# Substitutions in a nanobody against a bacterial HMA domain-containing protein

The nanobody covered a surface of its target, a bacterial HMA domain-containing protein, made up of a helix, neighbouring β-strands and adjoining loops. Acidic residues and arginines lay there alongside hydrophobic side chains.

Target sequence: MTTVDVVFRYGQVPGEPEMRALDNLREVYGIRRIRFNEKDRTVRVEYDATRLNESTVAALLRRSGLDITEKLQLV

Starting nanobody: QVQLVESGGGLVQAGGSLRLSCAASGLRSRLYDMGWFRQAPGKEREFVAAISSGGRTYYADSVKGRFTISRDNSKNTQYLQMNSLKPEDTAVYYCAAFTWSDGFREEWVDYWGQGTQVTVSS

A model of the two together, with the target as the first chain:
């Protein structure tokens, strides 16, 4: 198992419907953690790179209703 | 400056009920899962219950059917209703706030409360 991080910036703060939809991601194997930083309006996702990739993670977040505006470069 | 403050603990006879509350400040509770862990003397801290930001609830097997977790996001507060209490439920109960994860692991808790004592006498 290879856990990697990706960070996205979002525009609108997720509301109750979006957070409810994120609960469904617990059924997707490979997503480990989703952490919001309200000050920076970013979301960090830790995932299993042997099962998922950044594009799939972004798509899953957007399907949940998150307003993903850009991917940030990790240092 | 996130603070989680528990209340509602105390002494109760077996078969009785208590309601714990946890008020949060300095965070937007809608973005966090909330839950409870407990630690009995000489034992490791264990998961009790959680309620996701979306409202989905989770329980340890030892408390299913007896404990109910709920939340009121307008008050940044979560509640644990504990019914049919047993002496085995005696512990310090800790409020926890943590991010979305694929499990409710102690090491993934972002913020802890100071704990409230629950004592169930036989």
């Amino acid at each position: 198992m290879t856990t990697v991080d990706v960070v996205f910036r979002y525009g609108q703060v997720p509301g109750e419907p979006e957070m409810r939809a994120l609960d469904n991601l617990r059924e997707v194997y490979g997503i480990r953690r989703i952490r919001f930083n309200e000050k920076d309006r970013t979301v960090r996702v830790e995932y299993d790179a042997t099962r998922l990739n950044e594009s799939t993670v972004a798509a899953l977040l957007r399907r949940s209703g998150l307003d993903i505006t850009e991917k940030l470069q990790l240092v | 400056q996130v603070q989680l403050v528990e209340s509602g603990g105390g002494l109760v006879q077996a078969g009785g009920s208590l309601r714990l509350s946890c008020a949060a400040s300095g965070l937007r509770s809608r973005l966090y899962d909330m839950g409870w862990f407990r630690q009995a003397p000489g034992k490791e801290r264990e998961f009790v219950a959680a309620i996701s930001s979306g409202g989905r609830t989770y329980y340890a097997d030892s408390v299913k059917g007896r404990f109910t977790i709920s939340r009121d996001n307008s008050k940044n507060t979560q509640y644990l209703q504990m019914n049919s209490l047993k002496p085995e439920d005696t512990a310090v109960y800790y409020c926890a706030a943590f991010t979305w994860s694929d499990g409710f692991r102690e090491e993934w808790v972002d913020y802890w409360g100071q704990g409230t004592q629950v004592t169930v006498s036989s």

All structures were modelled, and every effect on binding is a computed estimate that has not been tested experimentally. Numbering is sequential along each chain rather than by an antibody scheme, and residues belong to the nanobody unless assigned to the target.

Initially, CDR1 reached target P14, M19 and E38, while CDR2 faced the helix around target D23. CDR3 paired its backbone with target R32 and I34. Each round modified the best design so far, the incumbent, and was compared with it.

## Round 1: S52->V

S52->V in CDR2 was predicted to bind worse. Serine had donated or accepted a hydrogen bond at target D23, whereas valine merely rested against target D23 and R26. R56 also lost its bond to the target D23 backbone. The hydroxyl probably suited this acidic partner better than a methyl group.

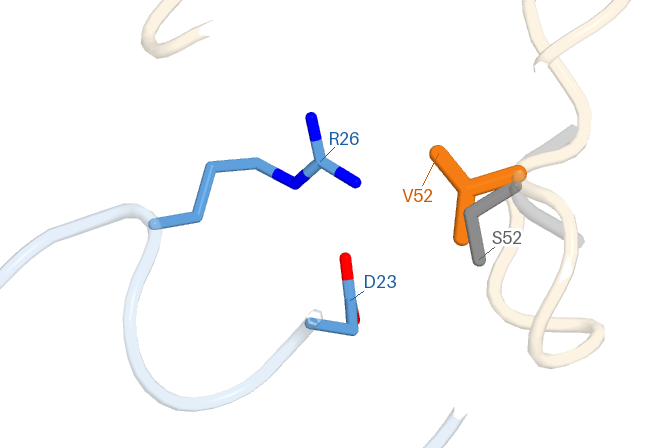
S52->V beside target D23 and R26, with the old side chain gray, the new one orange and target residues blue. Here and below, any dashes link polar atoms that lie close in one sampled model; a bond that most other predictions lack is treated as absent in the text.

## Round 2: S101->R

S101->R in CDR3 left predicted binding about the same and was not kept. A backbone hydrogen bond to target R26 gave way to contact with the like-charged target R33. Gains elsewhere, including a salt bridge from R56 to target D23, may have offset the hydrogen bonds lost in CDR3.

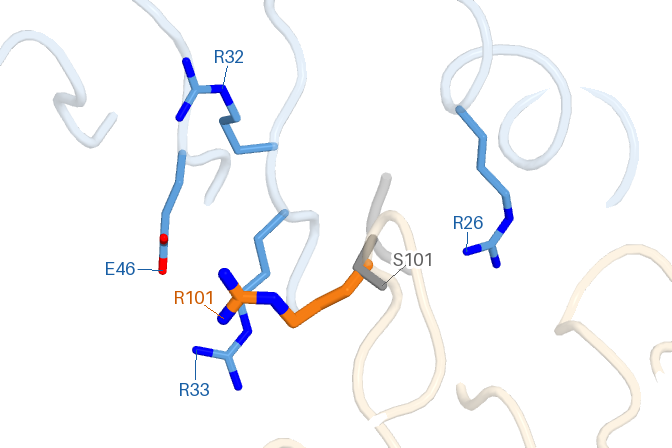
S101->R with target R26, R32, R33 and E46.

## Round 3: G54->L

With G54->L in CDR2, the nanobody was expected to be a much weaker binder. Glycine had only grazed target M19, R20 and D23. The variant could not be placed reliably, perhaps because there was little room beside the helix.

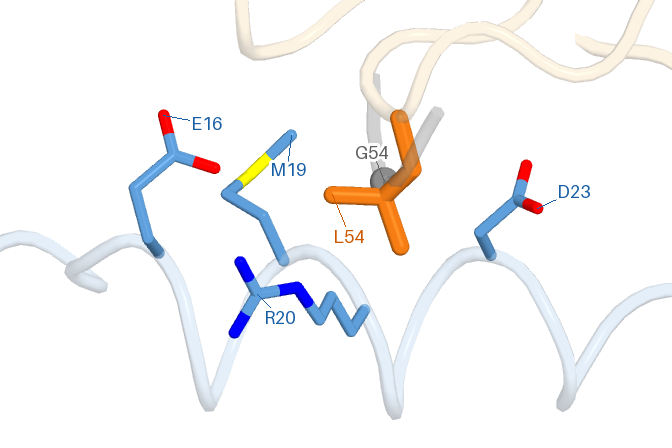
G54->L near target E16, M19, R20 and D23.

## Round 4: G54->W

The G54->W variant was predicted to bind worse. Again no dependable binding geometry emerged, consistent with a preference for glycine against the helix, though why tryptophan cost less than leucine was unclear.

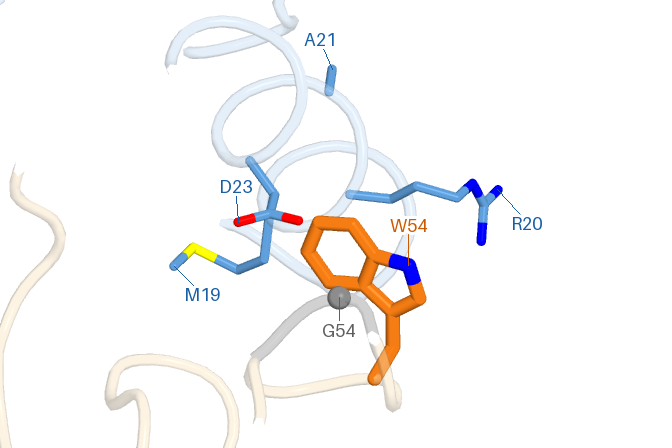
G54->W near target M19, R20, A21 and D23.

## Round 5: R28->K, R56->W and S101->Y

Combining R28->K, R56->W and S101->Y, one in each CDR, was expected to give a weaker binder. Lysine preserved the salt bridge to target E38. Tryptophan gave up arginine's hydrogen bonds to target D23 and N24, and tyrosine traded a backbone hydrogen bond for packing against target R26, I31, R32 and R33. The lost polar contacts may have mattered, but no single substitution could be blamed.

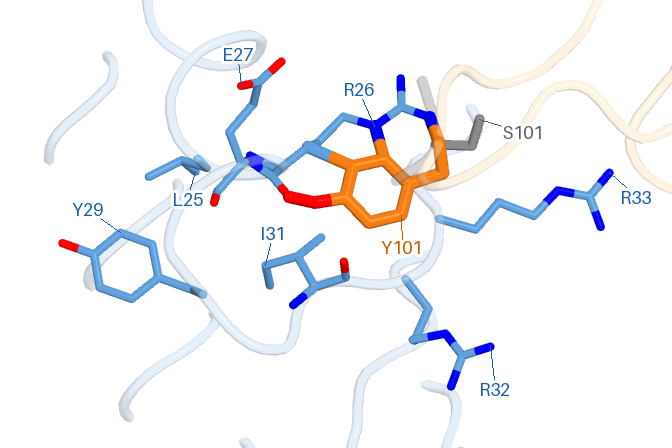
S101->Y among target R26, I31, R32 and R33.

## Round 6: T57->I, T99->S and W100->I

Together, T57->I, T99->S and W100->I were predicted to bind far better, and this variant became the incumbent. In CDR2, position 57 had no persistent target contact before or after. In CDR3, S99 kept threonine's contact with target R35 and added a hydrogen bond to target R33. W100 had spread across the helix and strand, whereas I100 retained just the packing and backbone pairing with target I34. R56 also gained a salt bridge to target D23. Smaller side chains may have let CDR3 settle along the strand, although the individual contributions were not separated.

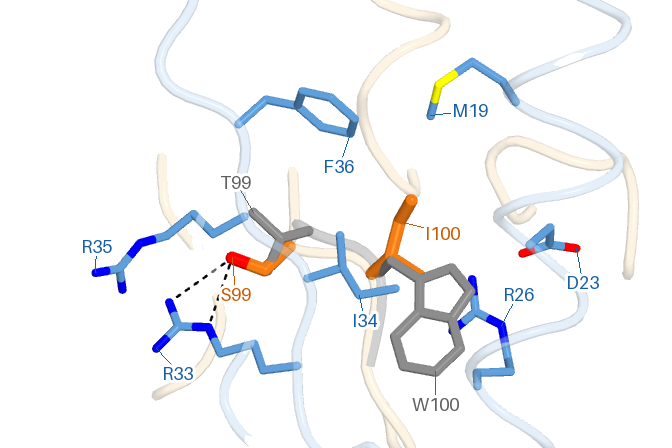
W100->I and T99->S with target R26, R33, I34 and R35.

## Round 7: S53->I

A much weaker binder was expected from S53->I in CDR2. Where serine had only brushed the helix, isoleucine pressed on target M19 and D23, and CDR1 lost contacts with target V13, P14 and G15. The added bulk may have levered CDR1 away from that loop.

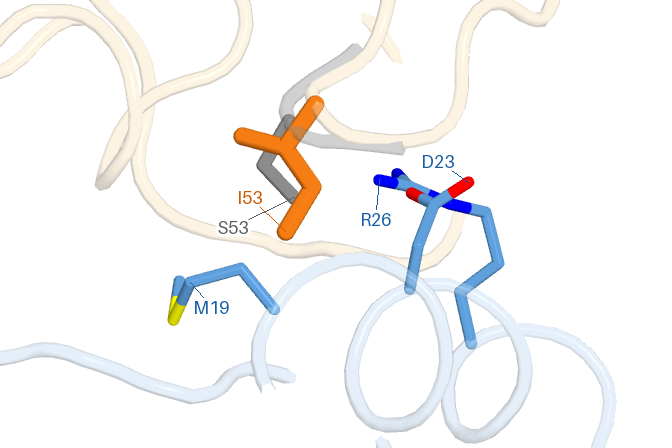
S53->I with target M19, D23 and R26.

## Round 8: G54->Q

G54->Q was predicted to bind worse. Glutamine lay more fully against target M19, R20 and D23 than glycine had, but the same CDR1 contacts disappeared as in round 7. All three replacements thus suggested that this position accommodated a side chain poorly.

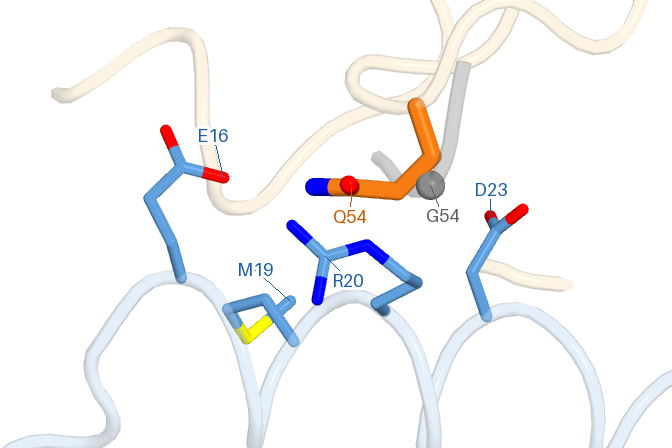
G54->Q with target E16, M19, R20 and D23.

## Round 9: R30->F

In CDR1, R30->F was expected to yield a weaker binder. Phenylalanine touched target G15 and M19 but lacked arginine's contact with target E16 and its hydrogen bond to the target P14 backbone. R28 and N73 also lost contact with target V13 and E16, respectively, which may have contributed.

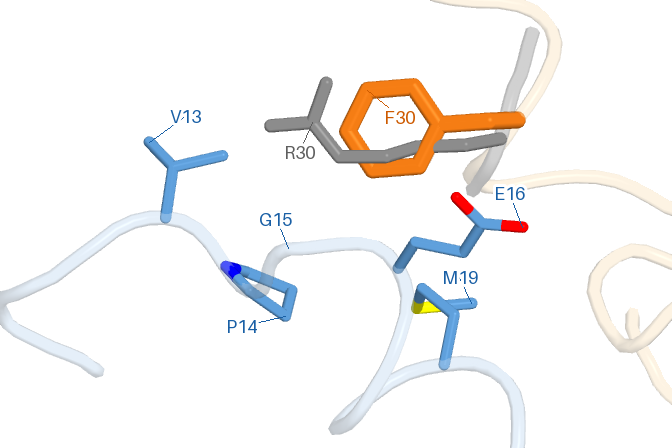
R30->F beside target P14, G15, E16 and M19.

## Round 10: F98->H

The CDR3 substitution F98->H was predicted to bind better and was carried forward. Neither ring consistently touched the target, but I100 gained contact with target L22, and W108 with target R32. The benefit was presumably indirect, perhaps through the shape of the loop.

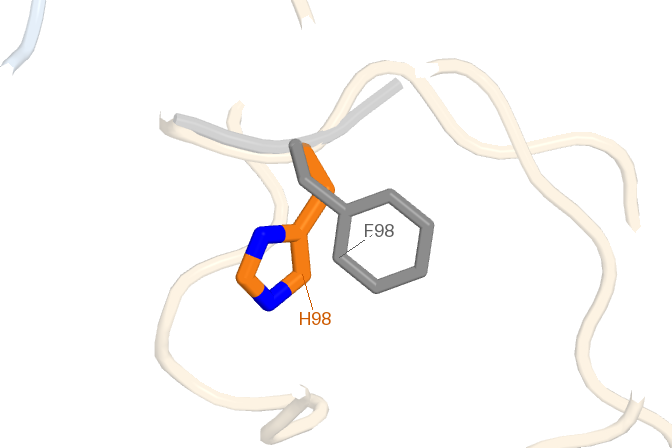
F98->H, with no target residue near enough to be drawn.

## Round 11: L31->D, Y32->F and S99->R

The variant carrying L31->D, Y32->F and S99->R was predicted to bind far worse, and its position on the target was uncertain. Aspartate put a charge where leucine had met target P14, M19 and F36. Phenylalanine removed a hydroxyl near target E38, and arginine replaced the serine bonded to target R33. Any of these could have been unfavorable.

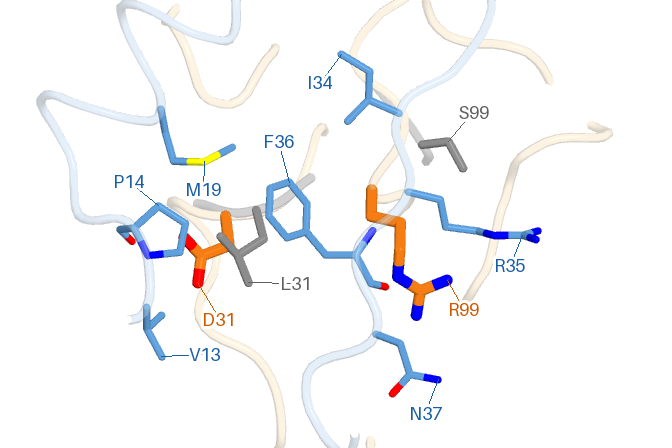
S99->R and L31->D overlaid on the earlier design's pose, with target P14, M19, R35 and F36.

## Round 12: R28->Y, L31->W and S99->L

R28->Y, L31->W and S99->L were expected to make a much weaker binder. No reliable complex was obtained, so the cause remained open. Tyrosine could not reproduce the salt bridge to target E38, nor leucine serine's hydroxyl beside target R33, and tryptophan may have crowded target M19 and F36.

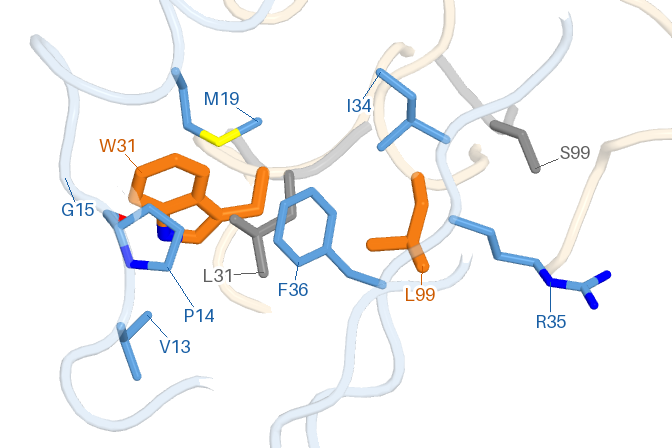
L31->W and S99->L overlaid on the earlier design's pose, with target P14, M19, R35 and F36.

## Round 13: R30->F

Repeated on the incumbent containing H98, R30->F made no appreciable difference to predicted binding, and arginine stayed. The hydrogen bond to target P14 was lost again, but phenylalanine now preserved packing against target G15, E16 and M19, and S53 gained a hydrogen bond to the target M19 backbone. The cost of this substitution apparently depended on the surrounding design.

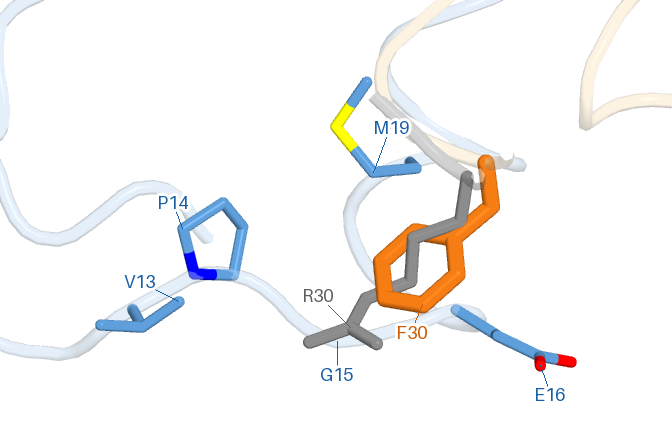
R30->F with target V13, P14, G15, E16 and M19.

## Round 14: I100->Y

With I100->Y, the nanobody was predicted to bind far worse. Tyrosine kept the backbone pairing with target I34 but exchanged isoleucine's contact with target L22 for the charged target D23 and R26. As in round 6, a compact aliphatic residue seemed to suit this site better than an aromatic ring.

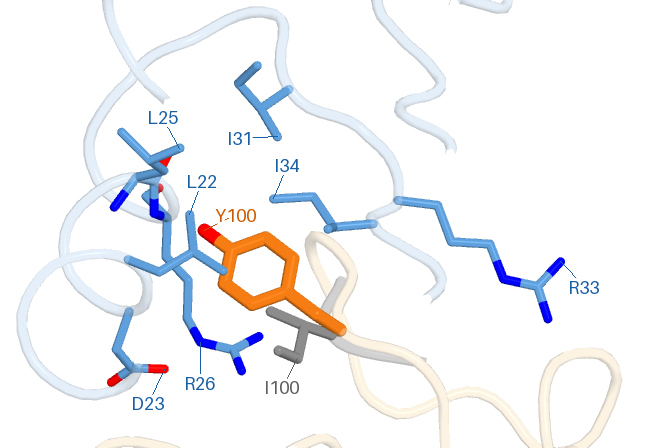
I100->Y among target L22, D23, R26 and I34.

## Round 15: S99->K

S99->K was expected to produce a much weaker binder. Serine's hydrogen bond to target R33 vanished, and lysine lay against the positively charged target R35. Both length and repulsion probably counted against it, in keeping with the variants that had included leucine or arginine here.

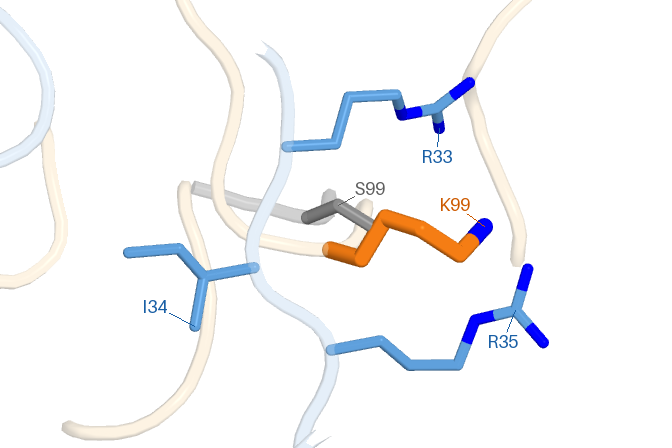
S99->K beside target R33, I34 and R35.

## Round 16: S101->K

Far worse binding was predicted for S101->K. Lysine retained the backbone hydrogen bond to target R26 and touched target R33, while I100 and W108 lost contact with target L22 and R32. Arginine had been tolerated here in the starting design, so charge alone did not explain the result, and the contacts did not account for its size.

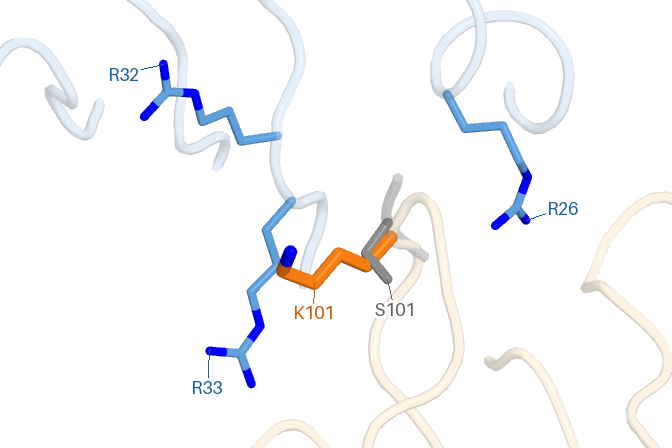
S101->K with target R26, R32 and R33.

## Round 17: L27->V, Y58->F and S101->T

The combination of L27->V, Y58->F and S101->T was predicted to bind worse. Position 27 in CDR1 remained at the margin of target E38, and position 58 in CDR2 lost a faint contact with target R26. Threonine kept serine's backbone hydrogen bond and touched target R33. Elsewhere, R30 and I100 lost contact with target M19 and L22, but no clear cause stood out.

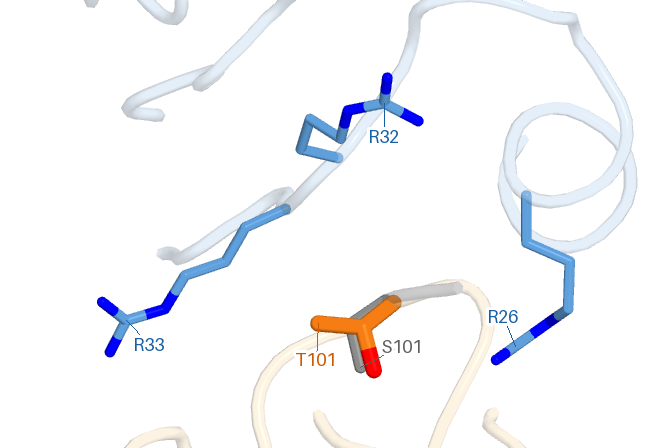
S101->T with target R26, R32 and R33.

## Round 18: D102->V

D102->V in CDR3 was expected to give a stronger binder and was retained. Valine gave up the salt bridge to target R32 but kept the backbone pairing with it and leaned against target R26. D110 also formed a salt bridge with target R35. These gains apparently outweighed the lost ion pair, whose value could have been limited by the cost of removing water from the charges.

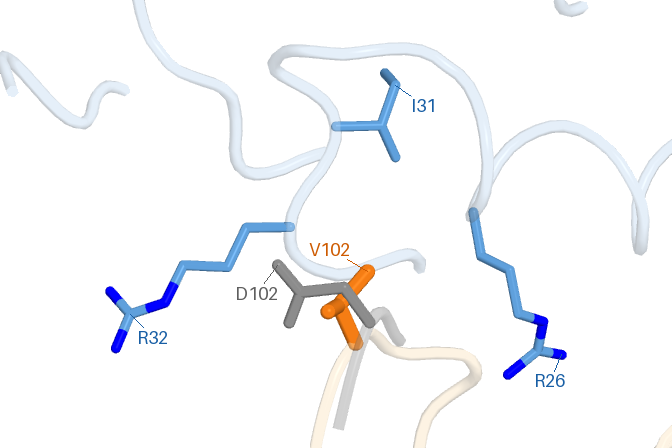
D102->V with target R26, I31 and R32.

## The design with T57->I, F98->H, T99->S, W100->I and D102->V

The best design overall combined the substitutions of rounds 6, 10 and 18 and was predicted to bind far better than the starting nanobody, with a confidently modelled interface.

Final sequence: QVQLVESGGGLVQAGGSLRLSCAASGLRSRLYDMGWFRQAPGKEREFVAAISSGGRIYYADSVKGRFTISRDNSKNTQYLQMNSLKPEDTAVYYCAAHSISVGFREEWVDYWGQGTQVTVSS

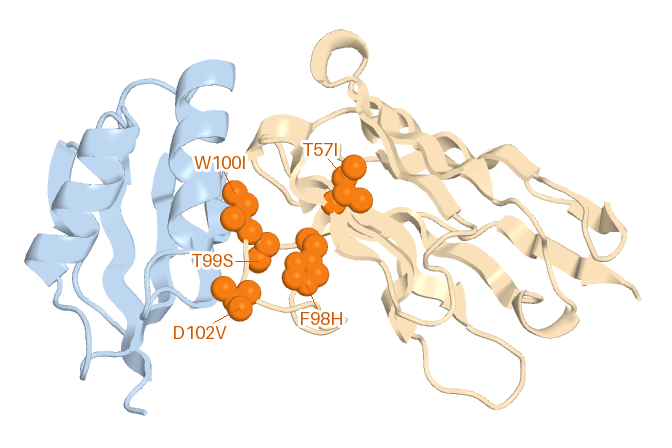
The final complex, with the target pale blue, the nanobody pale orange and the side chains that differ from the start as orange spheres.

## What the predictions favored

Along the target strand, the predictions favored compact CDR3 side chains with backbone pairing to target R32 and I34 intact. These were a hydrogen-bonding serine at 99, isoleucine at 100 and valine at 102, with histidine at 98 helping indirectly. Nothing improved on serine at 101. Against the helix, they favored a hydroxyl at 52 for target D23, a small residue at 53 and glycine at 54.

The modelled interface also rested on L31 against target M19 and F36, and on salt bridges from R28 to target E38, D33 to target R26, and R56 to target D23 and E27, although none of these positions was varied alone. The changes to avoid were added bulk at 53 or 54, lysine at 99 or 101, and tyrosine at 100, several of which made new contacts while worsening predicted binding.